# Fitting a minibinder to a charged enzyme pocket

A row of arginines, a pair of acidic side chains, a glycine-rich loop and several greasy patches share one site on 5-formyltetrahydrofolate cyclo-ligase from Selenomonadales. A binder has to accommodate these conflicting chemistries at close quarters.

Target sequence: MTQGALQEEKQRLRREMREKRRSLSAAEVASRSAQIASQFCCWPLYQDSGTVMFYLSMPDEVQTECMIQDALRRKKRVCVPLLGEKYGEMTAATITNLDDLVIGKLGLKMPDPGKTGIISPADIDVVVVPAVAFDRAGNRLGMGAGYYDRFLAQAQGCLSLGVTWACQLVDKIPAEEYDIRMQWLLTEEGFWSCSGEG

Starting 83-residue minibinder: MDYFLAKALIKAFLAGEPGAEKKVRELIEEYRKMGGDFMFEKSAATLEKILEKRSARKSKGKLTPEEEAALDDIDDFVFFRYQ

Structure prediction before any mutation:
């Protein structure tokens, strides 16, 4: 498969997943996110972890707010993405309260640099990872910038949990040489261990 | 649920809402301030091309399927770029 044909297939899949994601009403997003959060919060590997990284959800993604609040209530160290000045760079910023978040450029939530500290990726026990799509082998389709692939390469001791809607699980995602696979997936239908896929 | 920045602003412009063209041009400037990212520049150029085409023809119609897809791709890139 040529590089151009690979990128066209990825873009077609992104558009397909966009249609599926947008078919969910706000009420359905809330209901399915609550189901996912309930399963996540009861997951022993999460309960036993000390430091957890969550993405900051967009309105049609699995909502992470309840998971973040549970982690803070349990006195875990919580961190969220902070995009660096260089393209493709992402660091982990600690938060102690949801009020540590501000609205940044283009309307995206981000950690307030004046209120948050930076943590080494190597100190994170669990990373909750978003994507446009996942497959059951743990491959992910993102937007191509590789932020999580680069970040996870630095967080080699962590558990990686891909979180998405069941409708965003696909049969096969084209994988590239340096892509990092998820160890676990979670949807409203439950957990999946990716280690057995092959 | 609408990711609304580029697509919504172009729709507002086509509907004749006061100030919508200015907001579209401001968004183009914001994308270009994200310099060093080819996809931001590509997004800015695409958005500018749509605005200029529609301004020149004084078109009041709905978005074409091609314009819809291009604007949806821009908004997906902007809001999910770190994935």
């Amino acid at each position: 498969m040529t590089q151009g044909a690979l990128q066209e297939e990825k873009q077609r899949l992104r558009r397909e997943m966009r249609e599926k994601r947008r078919s969910l009403s706000a009420a359905e997003v809330a209901s399915r996110s609550a189901q996912i959060a309930s399963q996540f919060c009861c997951w022993p590997l999460y309960q036993d972890s000390g430091t957890v990284m969550f993405y900051l959800s967009m309105p049609d993604e699995v909502q992470t707010e309840c998971m973040i609040q549970d982690a803070l209530r349990r006195k875990k160290r919580v961190c969220v993405p902070l995009l660096g000045e260089k393209y493709g760079e992402m660091t982990a910023a600690t938060i102690t309260n949801l009020d540590d978040l501000v609205i940044g450029k283009l309307g995206l939530k981000m950690p307030d640099p004046g209120k948050t500290g930076i943590i080494s990726p190597a100190d994170i026990d669990v990373v909750v990872v978003p994507a446009v799509a996942f497959d059951r082998a743990g491959n992910r389709l993102g937007m191509g910038a590789g932020y999580y692939d680069r970040f996870l390469a630095q967080a080699q001791g962590c558990l990686s949990l891909g979180v998405t809607w069941a409708c965003q699980l696909v049969d096969k995602i084209p994988a590239e040489e340096y892509d990092i696979r998820m160890q676990w997936l979670l949807t409203e239908e439950g957990f999946w261990s990716c280690s057995g896929e092959g | 649920m609408d990711y609304f920045l580029a697509k919504a602003l172009i729709k507002a412009f086509l509907a004749g809402e006061p100030g919508a063209e200015k907001k579209v041009r401001e968004l183009i400037e914001e994308y270009r301030k994200m310099g060093g990212d080819f996809m931001f520049e590509k997004s800015a150029a695409t958005l500018e091309k749509i605005l200029e085409k529609r301004s020149a023809r004084k078109s009041k119609g709905k978005l074409t399927p091609e314009e819809e897809a291009a604007l949806d791709d821009i908004d997906d890139f902007v809001f999910f770029r770190y994935q």

Every structure and outcome here is computed, so changes in binding are predictions, not measurements.

The binder initially touches the target mostly through its fourth helix and tail. Each mutant makes one or more swaps in the working design, the best binder so far, and is compared with it.

## 1. What happens with D to Y at position 73, F to I at 77 and Q to V at 83?

Prediction: The mutant ranks worse, with no reliable pose. The swaps remove D73's salt bridges to target R15 and R18 and Q83's hydrogen bond to target E61, and either loss could matter.

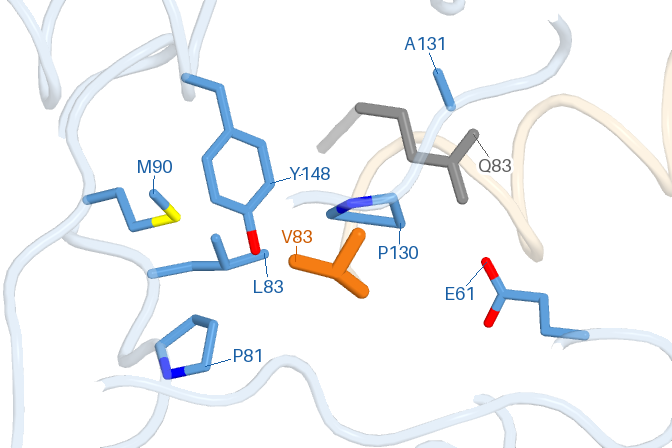
Q to V at 83, overlaid on the earlier pose near target E61 and P130, with the old side chain gray, the new orange and target residues blue. In every panel, a dashed line is a polar contact in that particular model; the text goes by what most predictions agree on, which may be fewer bonds.

## 2. How does Y to M at position 82 fare?

Prediction: A large predicted loss. Y82 packs against target L83, Y147 and Y148 and hydrogen-bonds to the backbone of L56. The mutant's placement is uncertain, but methionine lacks both ring and hydroxyl, which this arrangement of the tail may need.

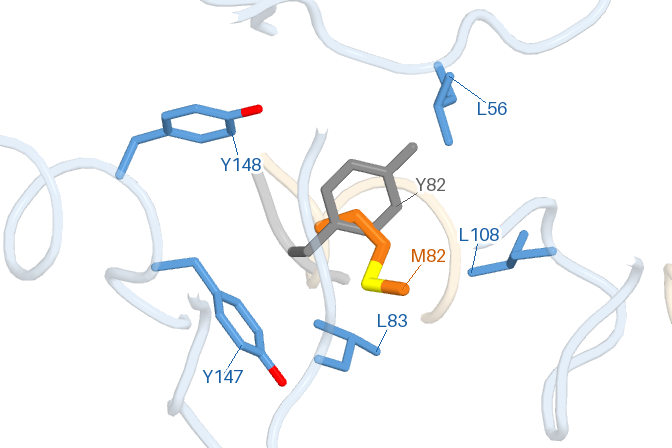
Y to M at 82, near target L56, Y147 and Y148.

## 3. Does F to L at position 40 matter?

Prediction: The swap is predicted to be harmless, but brings no gain and is not kept. F40 rests against target L106, while the smaller leucine finds no lasting partner, suggesting that this contact is dispensable.

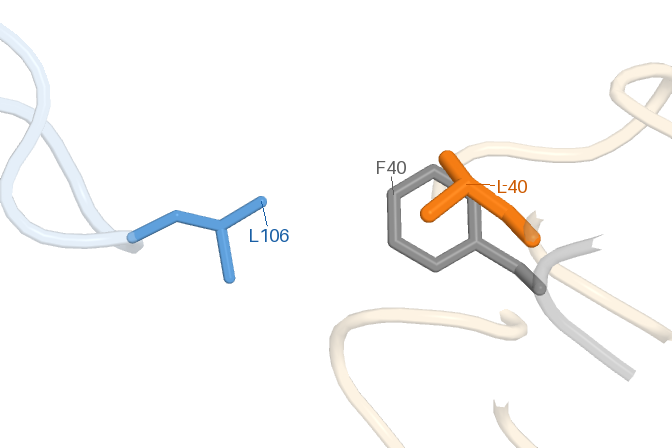
F to L at 40, beside target L106.

## 4. What does F to R at position 79 do?

Prediction: Predicted binding is much stronger, and this becomes the working design. In the fourth helix, F79 lies against target M58 and L108. Arginine keeps the M58 contact and adds a salt bridge to target D60. That pairing plausibly outweighs repulsion from nearby target R21 and the loss of binder Y3's hydrogen bond to the D60 side chain.

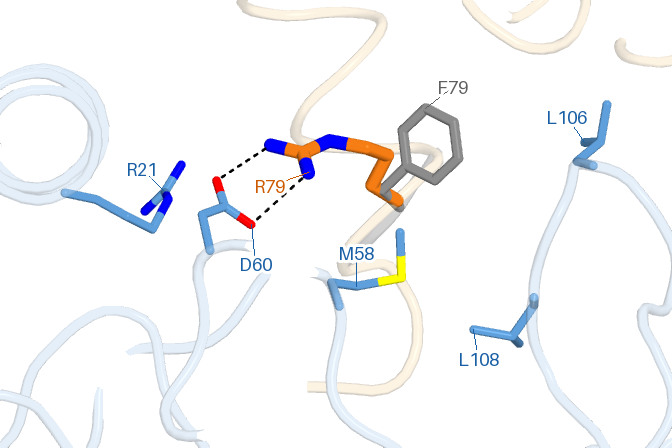
F to R at 79, near target R21, M58 and D60.

## 5. What about A to M at position 69, D to A at 72 and D to P at 76?

Prediction: The mutant ranks far worse and cannot be placed with confidence. The two aspartates pair with target R18, R21 and R22 between them. Removing these charges probably hurts, and proline may also distort the helix.

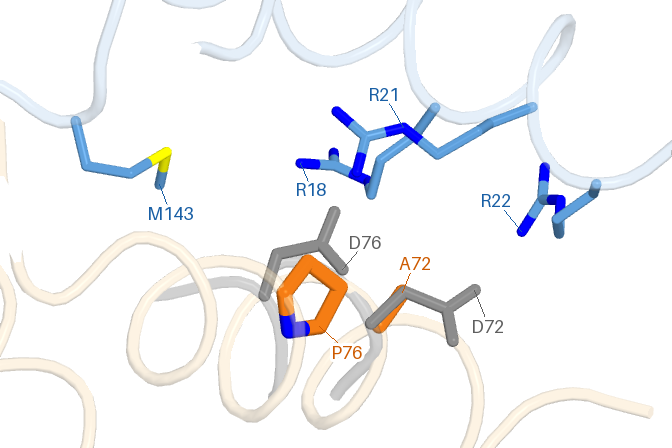
D to P at 76 and D to A at 72, near target R18, R21 and R22.

## 6. What follows from F to R at position 77, R to A at 81 and Q to N at 83?

Prediction: The set is predicted to destabilize the complex severely. The original residues touch target Y87, L108 and E61, respectively. Shorter side chains at 81 and 83 may not reach their partners, though there is no dependable pose to check.

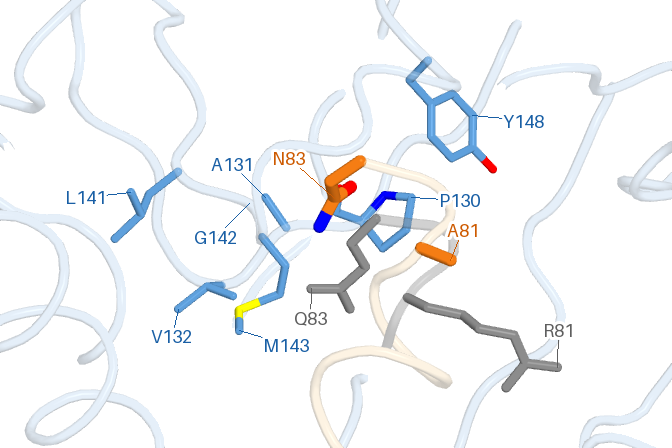
Q to N at 83 and R to A at 81, near target P130, V132 and M143.

## 7. How do A to E at position 69, R to D at 81 and Y to L at 82 fare?

Prediction: A predicted gain, and all three swaps carry forward. The pose shifts. Where A69 only grazes target R18, E69 forms a salt bridge with R15 and a hydrogen bond with Q11. Binder L82 keeps tyrosine's contact with target L83, loses its hydrogen bond to E61 and meets Y147.

Position 81 leaves target K105 and L108 to pair with R140 and hydrogen-bond to the backbone of M143, G144 and A145. Backbone NH groups in such loops often cradle anions, although no swap here can be credited alone.

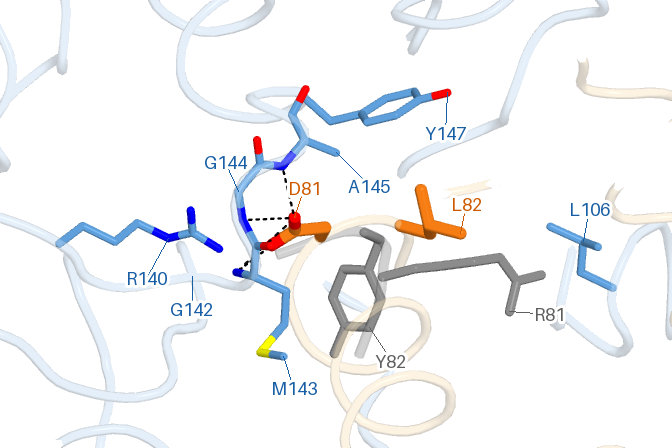
R to D at 81 and Y to L at 82, near target R140, G144 and Y147.

## 8. What comes of D to M at position 37, D to H at 73 and D to V at 81?

Prediction: Predicted binding is far weaker, and the pose is unresolved. Valine cannot reproduce D81's polar network, and histidine is a poor substitute for D73 opposite target R18. D37's contact with target Y87 may suffer too.

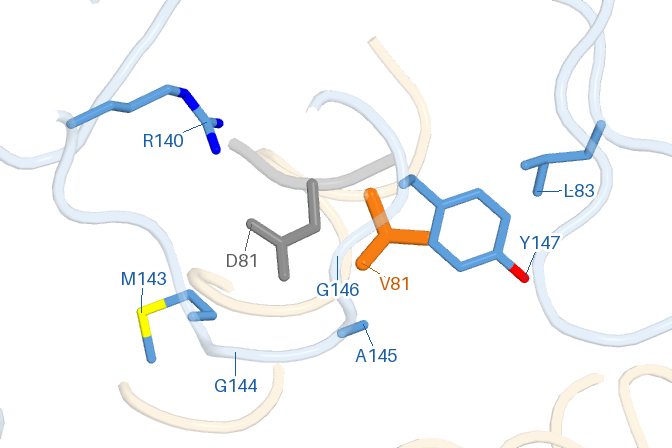
D to V at 81, overlaid on the earlier pose near target R140 and G144.

## 9. Does K to R at position 33 change anything?

Prediction: The ranking is essentially unchanged, so the working design stays. K33, in the second helix, has no persistent partner. Arginine reaches target E85 but also approaches K105, so attraction and repulsion may cancel.

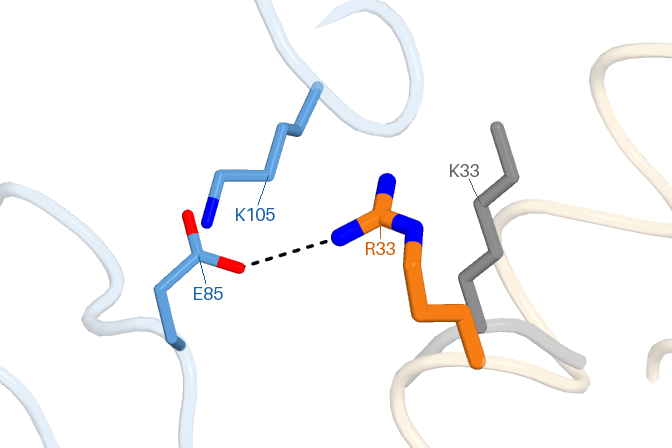
K to R at 33, near target E85 and K105.

## 10. What about E to Q at position 69, L to Q at 82 and Q to D at 83?

Prediction: A steep predicted loss, without a trustworthy pose. Neutralizing E69 removes its salt bridge to target R15. The tail also becomes more polar where it meets target L83, M58 and L108, probably a poor match.

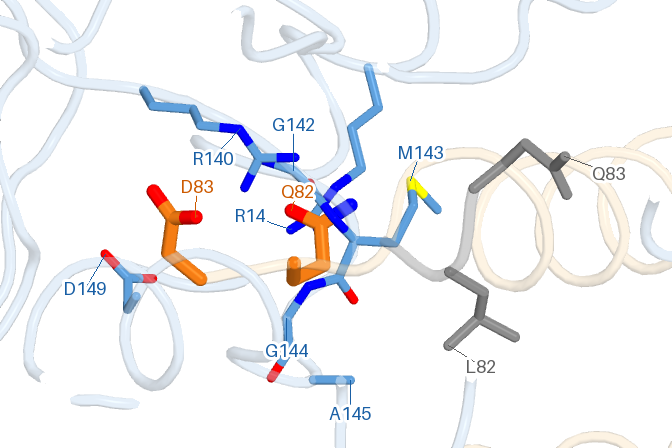
Q to D at 83 and L to Q at 82, overlaid on the earlier pose with target R140 and M143.

## 11. How do D to L at position 37, M to L at 39 and L to K at 82 compare?

Prediction: Together they rank far worse. Both new leucines find packing partners, and K82 touches target L83 and Y147 just as L82 does. Burying lysine's charge there may be costly, though binder E30 and E69 also lose hydrogen bonds.

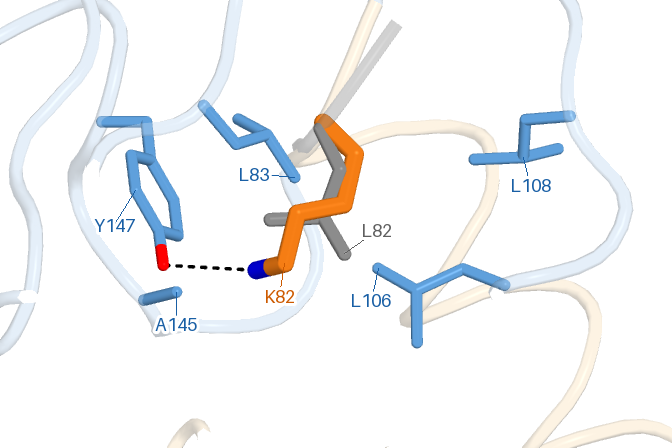
L to K at 82, near target L83 and Y147.

## 12. What does D to T at position 81 do?

Prediction: This single swap is predicted to be very harmful. Threonine sits against target A145 and Y147, without the R140 salt bridge or the backbone hydrogen bonds. A hydroxyl apparently cannot stand in for the carboxylate.

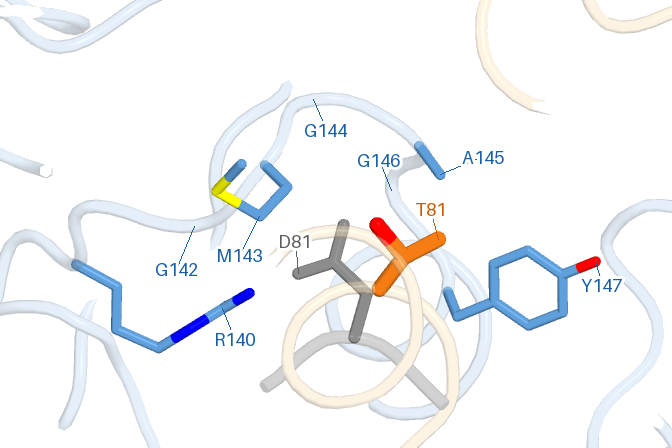
D to T at 81, near target R140, A145 and Y147.

## 13. What happens with G to R at position 35, D to K at 76 and F to I at 80?

Prediction: Predicted binding is much weaker, and no clear pose emerges. Lysine puts positive charge where D76 pairs with target R18 and R21. Isoleucine may also underfill F80's place against target P130, A131 and V132.

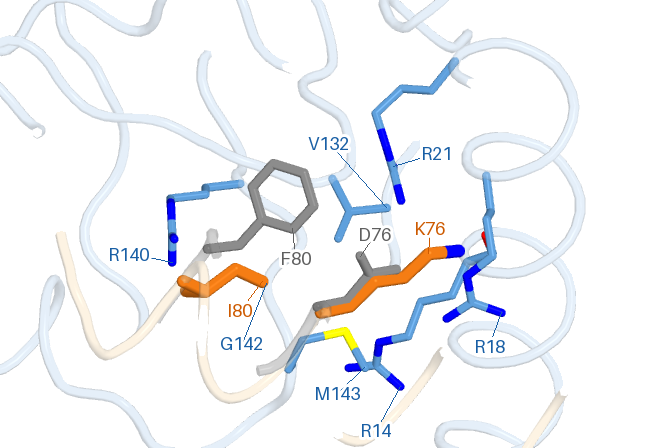
F to I at 80 and D to K at 76, overlaid on the earlier pose near target R18, R21 and V132.

## 14. How does D to W at position 81 fare?

Prediction: It ranks far worse. The modelled placement is unreliable, but a bulky, neutral indole seems ill suited to replace aspartate between target R140 and the glycine-rich loop.

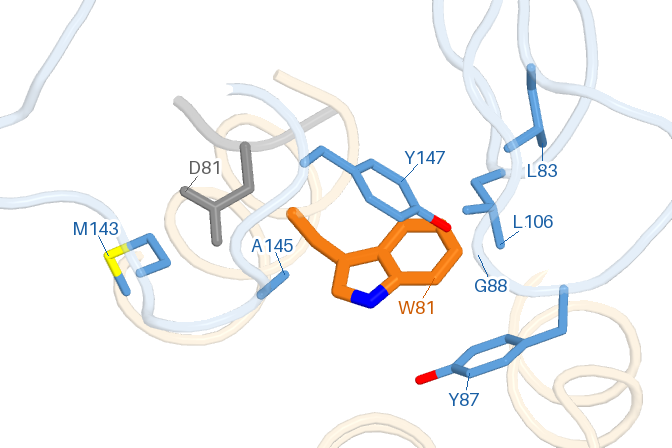
D to W at 81, with target Y87, M143 and Y147.

## 15. What follows from D to Y at position 76, R to N at 79 and Q to M at 83?

Prediction: The trio is predicted to destabilize the complex greatly, leaving its geometry in doubt. A likely cause is losing two sets of salt bridges, from D76 to target R18 and R21 and from R79 to target D60.

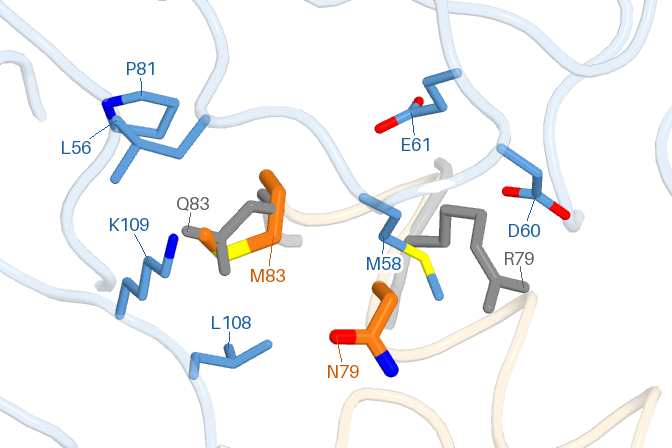
Q to M at 83 and R to N at 79, near target M58, D60 and E61.

## 16. What about G to Y at position 36, F to P at 38 and Q to R at 83?

Prediction: The mutant ranks better and becomes the working design. Like glutamine, the terminal arginine lies against target M58 and L108, but it adds a salt bridge to E61 and hydrogen bonds involving L56 and Y148.

Binder positions 36 and 38, previously without stable contacts, now both meet target Y87, and Y36 also touches target K86. The predicted gain could come from charge pairing, new packing or both.

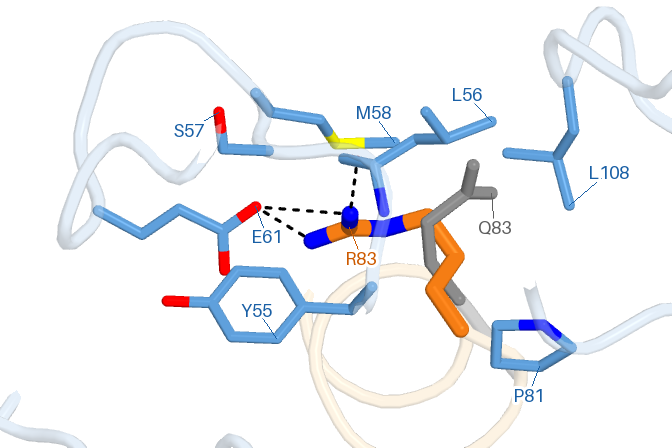
Q to R at 83, near target L56, M58 and E61.

## 17. What comes of D to E at position 37, D to N at 76 and R to L at 79?

Prediction: A large predicted loss. E37 preserves contacts with target Y87 and Y147, while N76 and L79 still touch target M143 and M58, respectively. The salt bridges at 76 and 79 vanish, however, suggesting that packing alone is insufficient there.

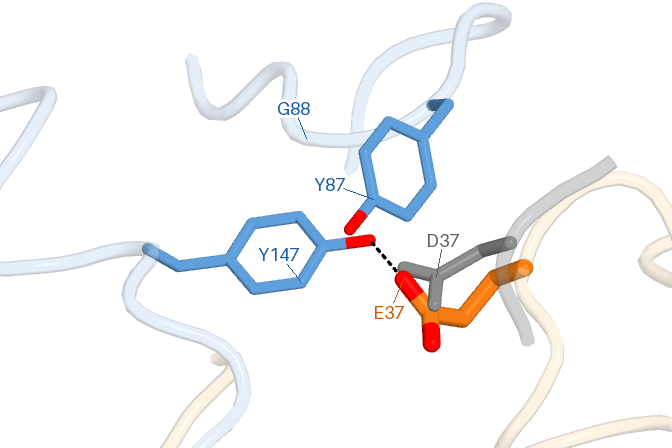
D to E at 37, near target Y87 and Y147.

## 18. What does D to R at position 81 do?

Prediction: Predicted binding is far weaker. Arginine leans on target Y147, abandoning aspartate's bonds to R140 and the loop backbone. Although the starting design has arginine here, the shifted pose appears to call for a negative charge.

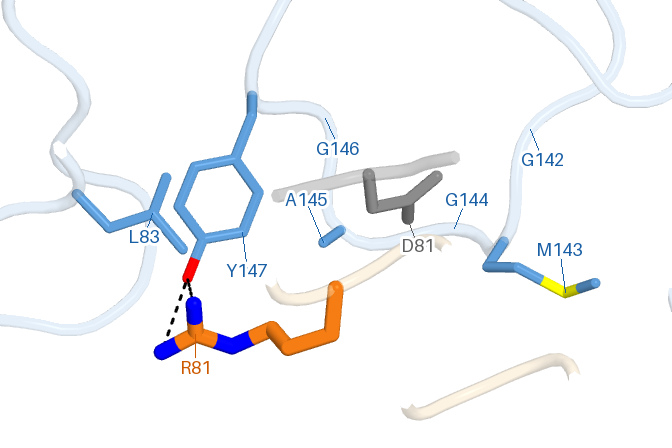
D to R at 81, near target G144, A145 and Y147.

## What this target wants from a binder

Mutant 16 is the best overall. It also carries the swaps of mutants 4 and 7, ranks far better than the start and has a confidently predicted interface.

Final sequence: MDYFLAKALIKAFLAGEPGAEKKVRELIEEYRKMGYDPMFEKSAATLEKILEKRSARKSKGKLTPEEEEALDDIDDFVRFDLR

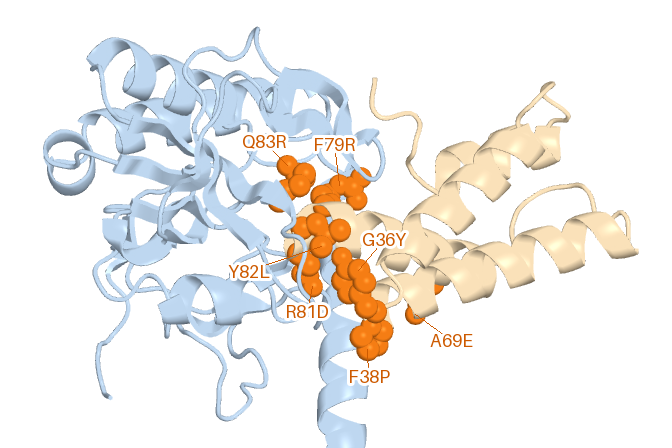
The final complex, with the target pale blue, the binder pale orange and side chains that differ from the start as orange spheres.

The predictions favor a fourth helix and tail whose charges match each part of the site. The clearest case is aspartate at 81, held by target R140 and the glycine-rich loop: threonine, tryptophan and arginine each rank far worse on their own. Acids at binder positions 69, 72, 73 and 76 face the target's arginine-rich helix, while arginines at 79 and 83 pair with target D60 and E61. Of those two arginines, only 79 is tested alone.

Between the charges, the favored design places hydrophobic F80 against target P130, A131 and V132, and L82 against target L83 and Y147. Binder residues 36 to 38 add packing around target Y87, whereas the swaps tried at 33 and 40 make little difference.

The predictions argue against replacing D81 and, on the less direct evidence of combined swaps, against removing the charges at 76 and 79, putting proline within the fourth helix, or trading L82 for lysine or glutamine.